# Mutations in a nanobody designed against a sunflower pseudobarrel protein

The target is a putative DNA-binding pseudobarrel domain-containing protein from Helianthus annuus.

Target sequence: MNLLRTQEPVVAPIDVVEEPAIDEQQDGRVYNFVRMASKDLRLPDNVSRIAKLDSDLKPMTVRLLHLTEQEEFTNRTRREKRGEGFRYALCKWSRFMKRARINEGDTVHFSFDETHQVLNVELVVPHKRSTD

Starting nanobody, numbered sequentially along the chain: QVQLVESGGGMVQPGGSLRLSCAASGFTFSNYPMSWVRRAPGKGPEWVSTIFVNPSRASYADSVKGRFTISRDNAKNTLYLQMNSLKPEDTALYYCATGAAFIEGGGGHWGQGTQVTVSS

Here is the predicted structure of the unmutated complex.
Amino acid sequence: MNLLRTQEPVVAPIDVVEEPAIDEQQDGRVYNFVRMASKDLRLPDNVSRIAKLDSDLKPMTVRLLHLTEQEEFTNRTRREKRGEGFRYALCKWSRFMKRARINEGDTVHFSFDETHQVLNVELVVPHKRSTD
Amino acid sequence: QVQLVESGGGMVQPGGSLRLSCAASGFTFSNYPMSWVRRAPGKGPEWVSTIFVNPSRASYADSVKGRFTISRDNAKNTLYLQMNSLKPEDTALYYCATGAAFIEGGGGHWGQGTQVTVSS
Repeated sequence: MNLLRTQEPVVAPIDVVEEPAIDEQQDGRVYNFVRMASKDLRLPDNVSRIAKLDSDLKPMTVRLLHLTEQEEFTNRTRREKRGEGFRYALCKWSRFMKRARINEGDTVHFSFDETHQVLNVELVVPHKRSTD
Repeated sequence: QVQLVESGGGMVQPGGSLRLSCAASGFTFSNYPMSWVRRAPGKGPEWVSTIFVNPSRASYADSVKGRFTISRDNAKNTLYLQMNSLKPEDTALYYCATGAAFIEGGGGHWGQGTQVTVSS
């Protein structure tokens, strides 16, 4: 099935982070980040902190704002050792990508809403296909 | 029944400015990221810009950064694109779109577009 997306914008393969609108003084903060989609989703350290990830297998809810239905799912996070500290990643991210209609290589814009404790997928920019 | 109606296109000289509007209805506008997409003659669709649910945040294609500004007025269910320093290569049919319009099977919507022509 052909899509209107056959000529998509060119997105840099390196992490291009838009200047986030971190507004925080209310009852929470929203933190933004961008990833090129791959088999794993590592959460930025500041997102892990404001999500209060402090042990293995804590839950995280993901909301698909980029889709019309805007479904929510709750997955667990995994804690991974990194040097003297830890980093966190979302479990079963590759299965999630199928449900979220995200392909490897797509540029994905996220926001984490501290007040509601939800990770939003806000925009998926499909990667440019090299031929067709 | 989602409706997106673009307006504000026209003919301008290089270096000129235009402001596009998109009137939205049939859905809760403030809950969705919104995008502008353009189609130049003989070319496929090109993503231009997206404004997020938090309207202080936006993303732009490199080709328009610094020249175009996307905005939204959630009280009026309206999306805007301020286009400055227009170039002939900006000539295209400009569409208002939901974010899902980029995604196969995502349920997105497009308007019918408004024509922008930049020439002397």

All structures and effects described here are computed rather than measured, and each outcome rests on how a predicted interface is rated.

## Step 1: F52K

Binder F52, in CDR2, rests against target H109, E122 and L123. The binder is changed by F52K, and the predicted consequence is a severe impairment of binding.

The variant cannot be placed on the target with confidence. A flexible, charged lysine probably cannot cover this strand surface as the aromatic ring does, even with acidic E122 nearby. F52 stays.

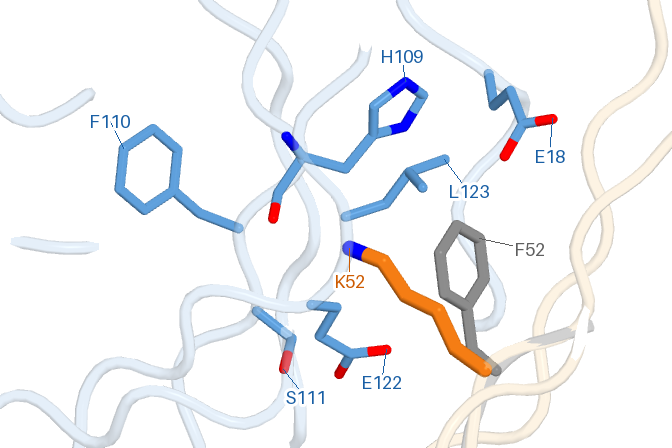
F52K laid onto the earlier pose, with the old side chain gray, the new one orange, and target residues including H109, E122 and L123 blue. Here and below, any dashes link polar atoms that lie close in one sampled model; only those that persist from model to model count as bonds in the text.

## Step 2: A100P

A100P alters a CDR3 alanine that touches target L67 and shares a backbone hydrogen bond with target H66. Set against the current lead, still the starting design, the variant has inferior predicted binding.

Proline keeps the L67 contact but loses the hydrogen bond, plausibly because it has no amide hydrogen to donate. The binder shifts: its I103 leaves target R101, and its G106 and G107 each lose a bond to target T68. A100 is retained.

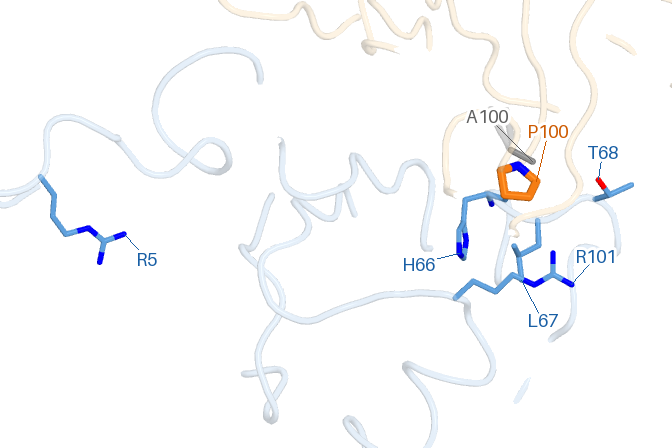
A100P with target H66, L67, T68 and R101.

## Step 3: Y32L

Binder Y32, in CDR1, lies against target T68 and Q70 and hydrogen-bonds to the T68 backbone. With Y32L, the modelled interaction is reinforced.

Leucine keeps only the Q70 contact, and the binder settles differently. Framework W47 meets target L123, and the backbone of binder G108 bonds to T68, while binder N31, R57 and G107 lose hydrogen bonds. The benefit may come from the repositioning that a smaller nonpolar side chain allows. This variant becomes the current lead.

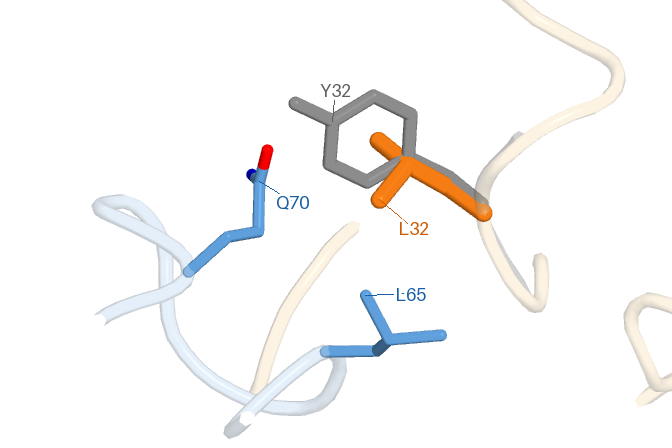
Y32L with target L65 and Q70, the old binder laid onto the new pose.

## Step 4: N54Y

Binder N54, in CDR2, only grazes target N32. Incorporating N54Y is expected to reduce affinity sharply.

The Y54 backbone bonds to target S111 in a shifted pose, and binder N31 and R57 regain polar contacts. However, binder V53 no longer packs against target E122, and G108 loses its bond to target T68. Accommodating the large ring seems to cost more than the added bonds return. The mutation is dropped.

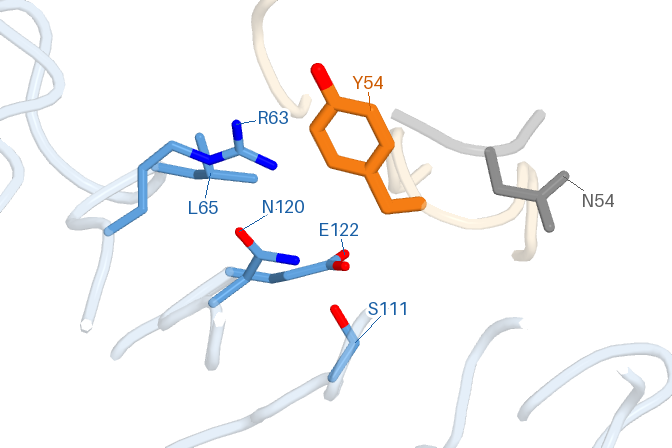
N54Y with target L65, S111 and E122, the old binder laid onto the new pose.

## Step 5: N54E

N54E replaces the same asparagine, at the edge of target N32, with an acidic residue. Its predicted affinity is severely compromised.

No reliable pose emerges, so contacts cannot explain the loss. Since tyrosine and glutamate both fare badly, CDR2 may depend on the compact size or backbone preferences of asparagine. N54 remains.

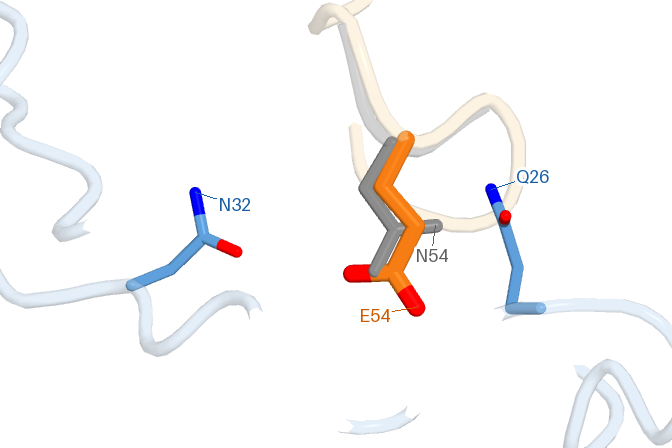
N54E laid onto the earlier pose, with target Q26 and N32.

## Step 6: V53F

Binder V53, in CDR2, sits against target E122 and hydrogen-bonds to it through the backbone. The V53F variant is predicted to bind far more weakly than the current lead.

Phenylalanine preserves the bond but leans on target L65 instead of E122. The binder moves, and its G107 regains a bond to target T68. The larger side chain probably spoils the close fit at E122, and V53 is kept.

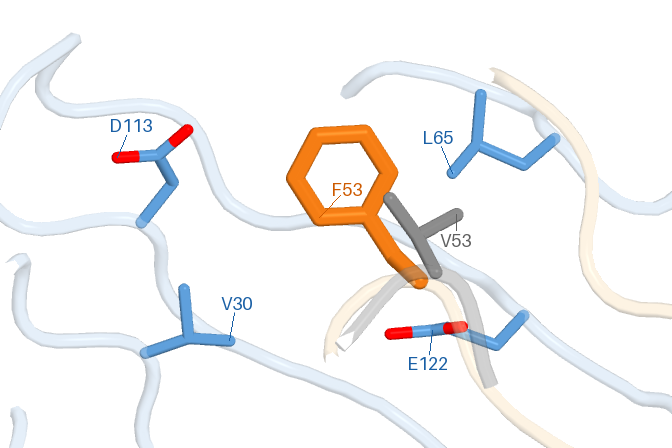
V53F with target V30, L65 and E122, the old binder laid onto the new pose.

## Step 7: S59D

Binder S59, in CDR2, has only marginal contact with target H109 and L123. The binder is changed by S59D, with no net effect on computed binding.

As the pose adjusts, aspartate contacts target H109 and hydrogen-bonds to it. The cost of removing water from a carboxylate may cancel that gain. The mutation is not carried forward.

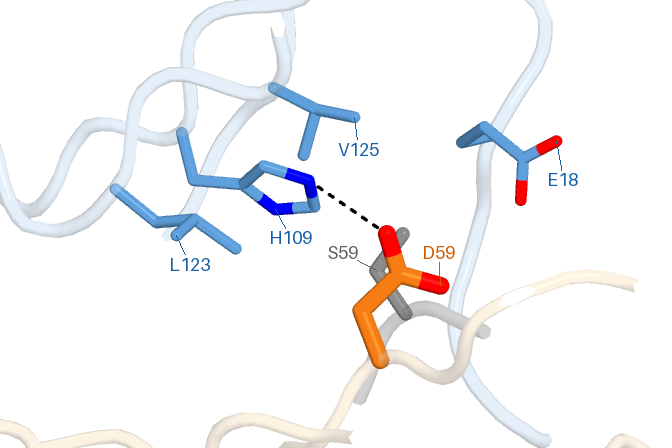
S59D with target H109, L123 and V125.

## Step 8: S56G

S56G removes a CDR2 side chain at a position that just brushes target A21. Compared with the current lead, the variant has far inferior predicted binding.

Glycine makes no persistent target contact. The shifted binder loses V53 packing against target E122, and its bond to target T68 passes from G108 to G107. Added flexibility may unsettle the loop that presents V53. S56 stays.

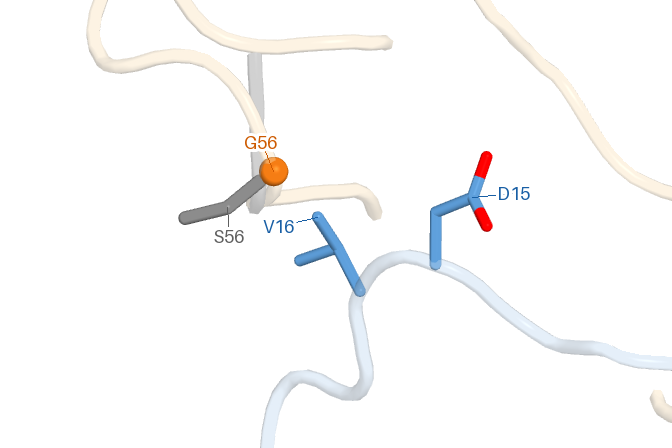
S56G with target D15 and V16, the old binder laid onto the new pose.

## Step 9: V53N

V53N puts a polar residue in place of the valine that packs against and bonds to target E122. The modelled interaction is badly undermined by the mutation.

N53 has no lasting hold on the target. Binder P33 also leaves E122 and G108 releases target T68, although binder N31 and R57 recover polar contacts. Together with V53F, this suggests that the position needs a side chain both small and nonpolar. The current lead stands.

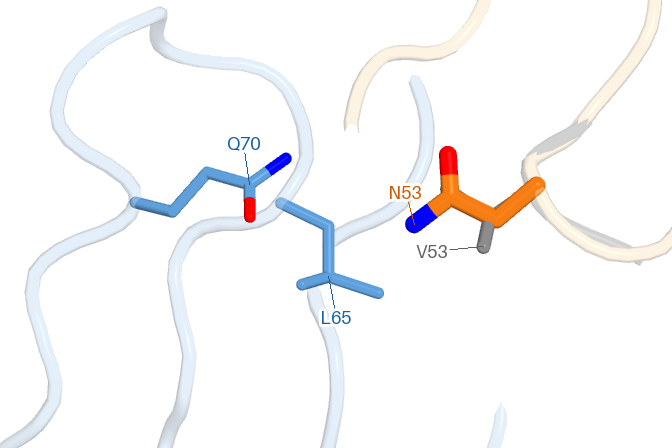
V53N with target L65 and Q70, the old binder laid onto the new pose.

## Step 10: G108L

Binder G108, in CDR3, hydrogen-bonds through its backbone to target T68. Incorporating G108L is predicted to lower affinity greatly.

The complex can no longer be modelled with confidence, leaving the cause uncertain. Leucine may lack room, or may disfavor a backbone shape that glycine adopts easily. G108 is retained.

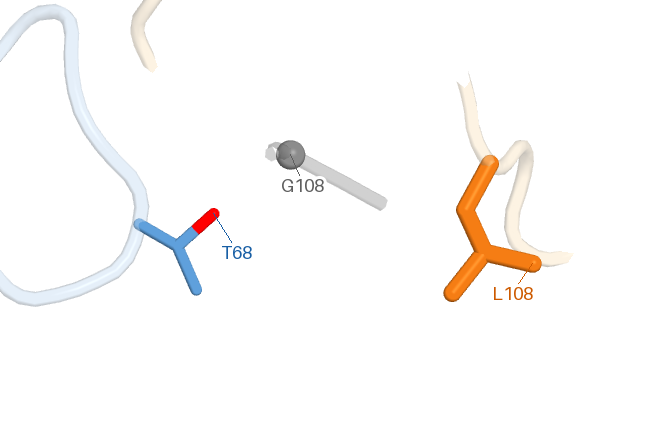
G108L laid onto the earlier pose, with target T68.

## Step 11: L32I

L32I exchanges the CDR1 leucine resting on target Q70 for its isomer. The expected affinity is compromised.

Isoleucine still touches Q70, so the contacts offer no clear explanation. Branching closer to the backbone may account for the accompanying shift in pose. L32 is kept.

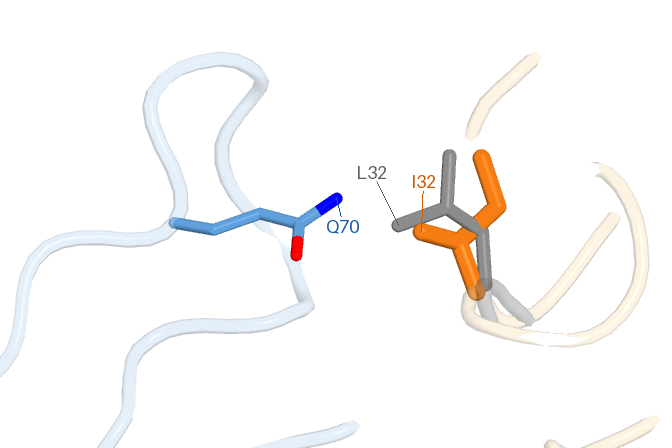
L32I with target Q70, the old binder laid onto the new pose.

## Step 12: P33L

Binder P33, in CDR1, nestles against target L65 and E122. The P33L variant is expected to show much weaker binding than the current lead.

Leucine merely skims E122. Binder L32 and W47 come away from target Q70 and L123, respectively, and V53 loses its bond to E122. The compact, rigid proline ring probably helps seat the surrounding interface. The mutation is discarded.

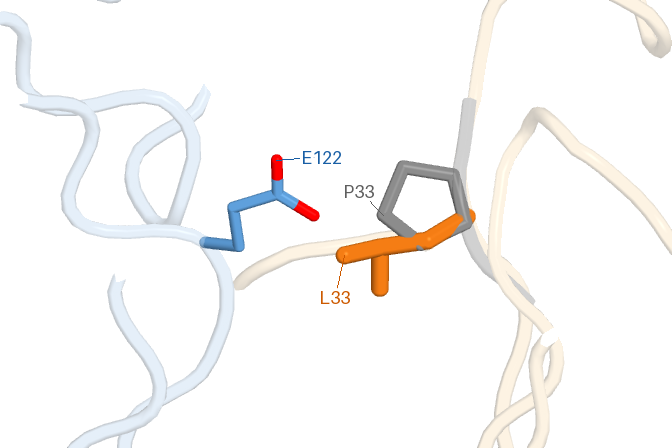
P33L with target E122, the old binder laid onto the new pose.

## Step 13: G106D

Binder G106, in CDR3, makes only glancing contact with target L67, T68 and R101. The binder is changed by G106D, and the predicted result is enhanced binding.

In an adjusted pose, aspartate packs against L67 and T68 and hydrogen-bonds to both the backbone and the side chain of T68. A short carboxylate can accept bonds from amide and hydroxyl groups, which likely suits this target loop. The variant, carrying Y32L and G106D, becomes the current lead.

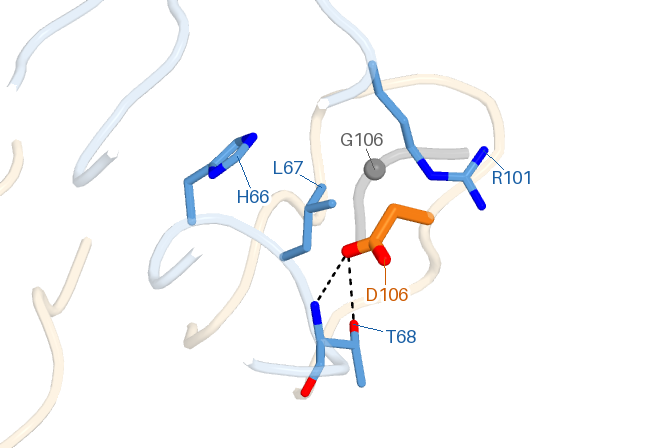
G106D with target H66, L67, T68 and R101.

## Step 14: L32Q

L32Q places a polar amide where the CDR1 leucine meets target Q70. Owing to this mutation, the computed interaction is greatly weakened.

Glutamine scarcely reaches Q70, and binder P33 and V53 both lose hold of target E122. Contacts gained by binder R57 and A100 apparently do not compensate. With tyrosine and isoleucine also less favorable, both the shape and the nonpolar character of leucine seem to matter. L32 remains.

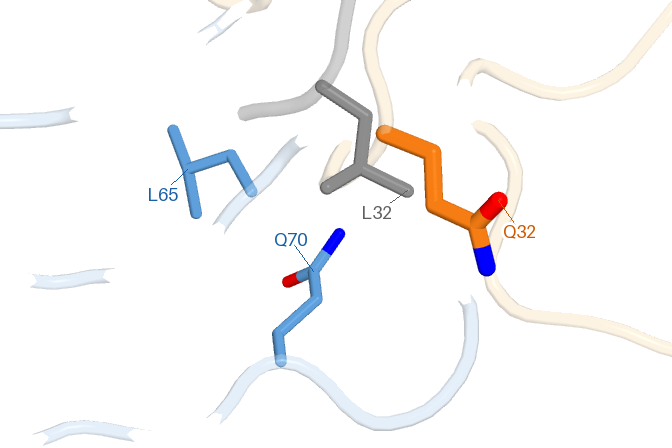
L32Q with target L65 and Q70.

## Step 15: P55Y

Binder P55, in CDR2, has no consistent contact with the target. Incorporating P55Y is expected to cut affinity steeply.

Tyrosine reaches target Q25, and binder A100 meets target L67. In the shifted pose, however, binder R57 loses its salt bridge to target D23 and D106 leaves L67. Proline probably contributes by shaping the loop, and it is retained.

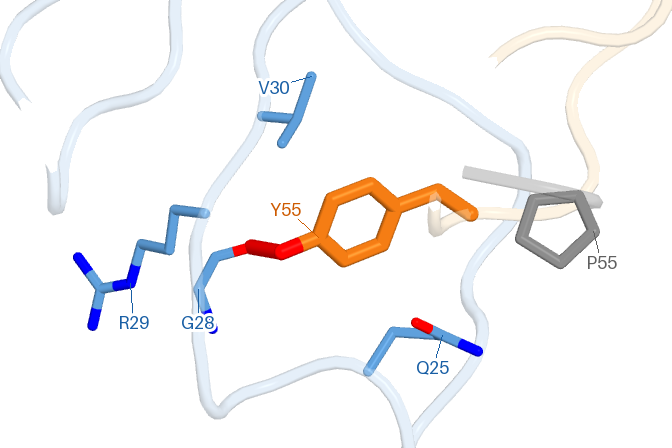
P55Y with target Q25, R29 and V30, the old binder laid onto the new pose.

## Final design

The best design carries Y32L and G106D. Its interface is modelled with confidence, and its predicted binding is far better than that of the starting nanobody.

Final sequence: QVQLVESGGGMVQPGGSLRLSCAASGFTFSNLPMSWVRRAPGKGPEWVSTIFVNPSRASYADSVKGRFTISRDNAKNTLYLQMNSLKPEDTALYYCATGAAFIEGDGGHWGQGTQVTVSS

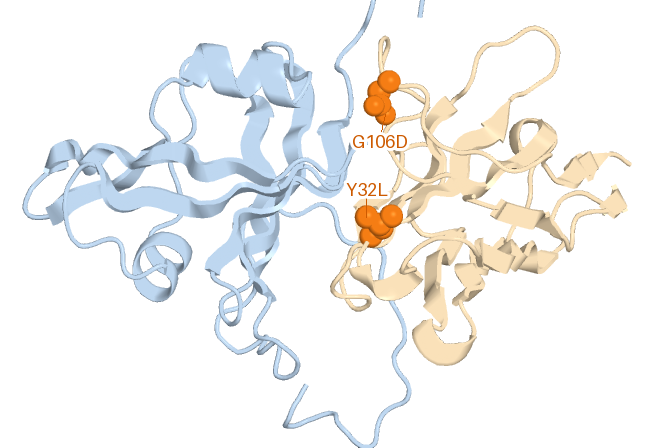
The final complex, with the target pale blue, the binder pale orange, and the side chains from Y32L and G106D as orange spheres.

## What the target wants from a binder

The predictions favor nonpolar cover over the target strand from E122 to V125 and the adjoining P126. The binder supplies it through an aromatic F52, a small nonpolar V53 and a compact P33, along with W47, F102 and I103, three positions left untested. Beside target Q70, leucine is the best residue tried at binder position 32.

At the target loop from H66 to T68, the predictions favor hydrogen bonds, supported by a free backbone amide at binder position 100, aspartate at 106 and glycine at 108.

They disfavor lysine at binder position 52, proline at 100, added bulk at 33, 53 or 108, and polar amides at 32 or 53. They also favor preserving binder N54, P55 and S56, which hardly touch the target but may hold CDR2 in shape. A new contact alone is a poor guide to predicted affinity, especially when the binder loosens its packing against target E122 to make it.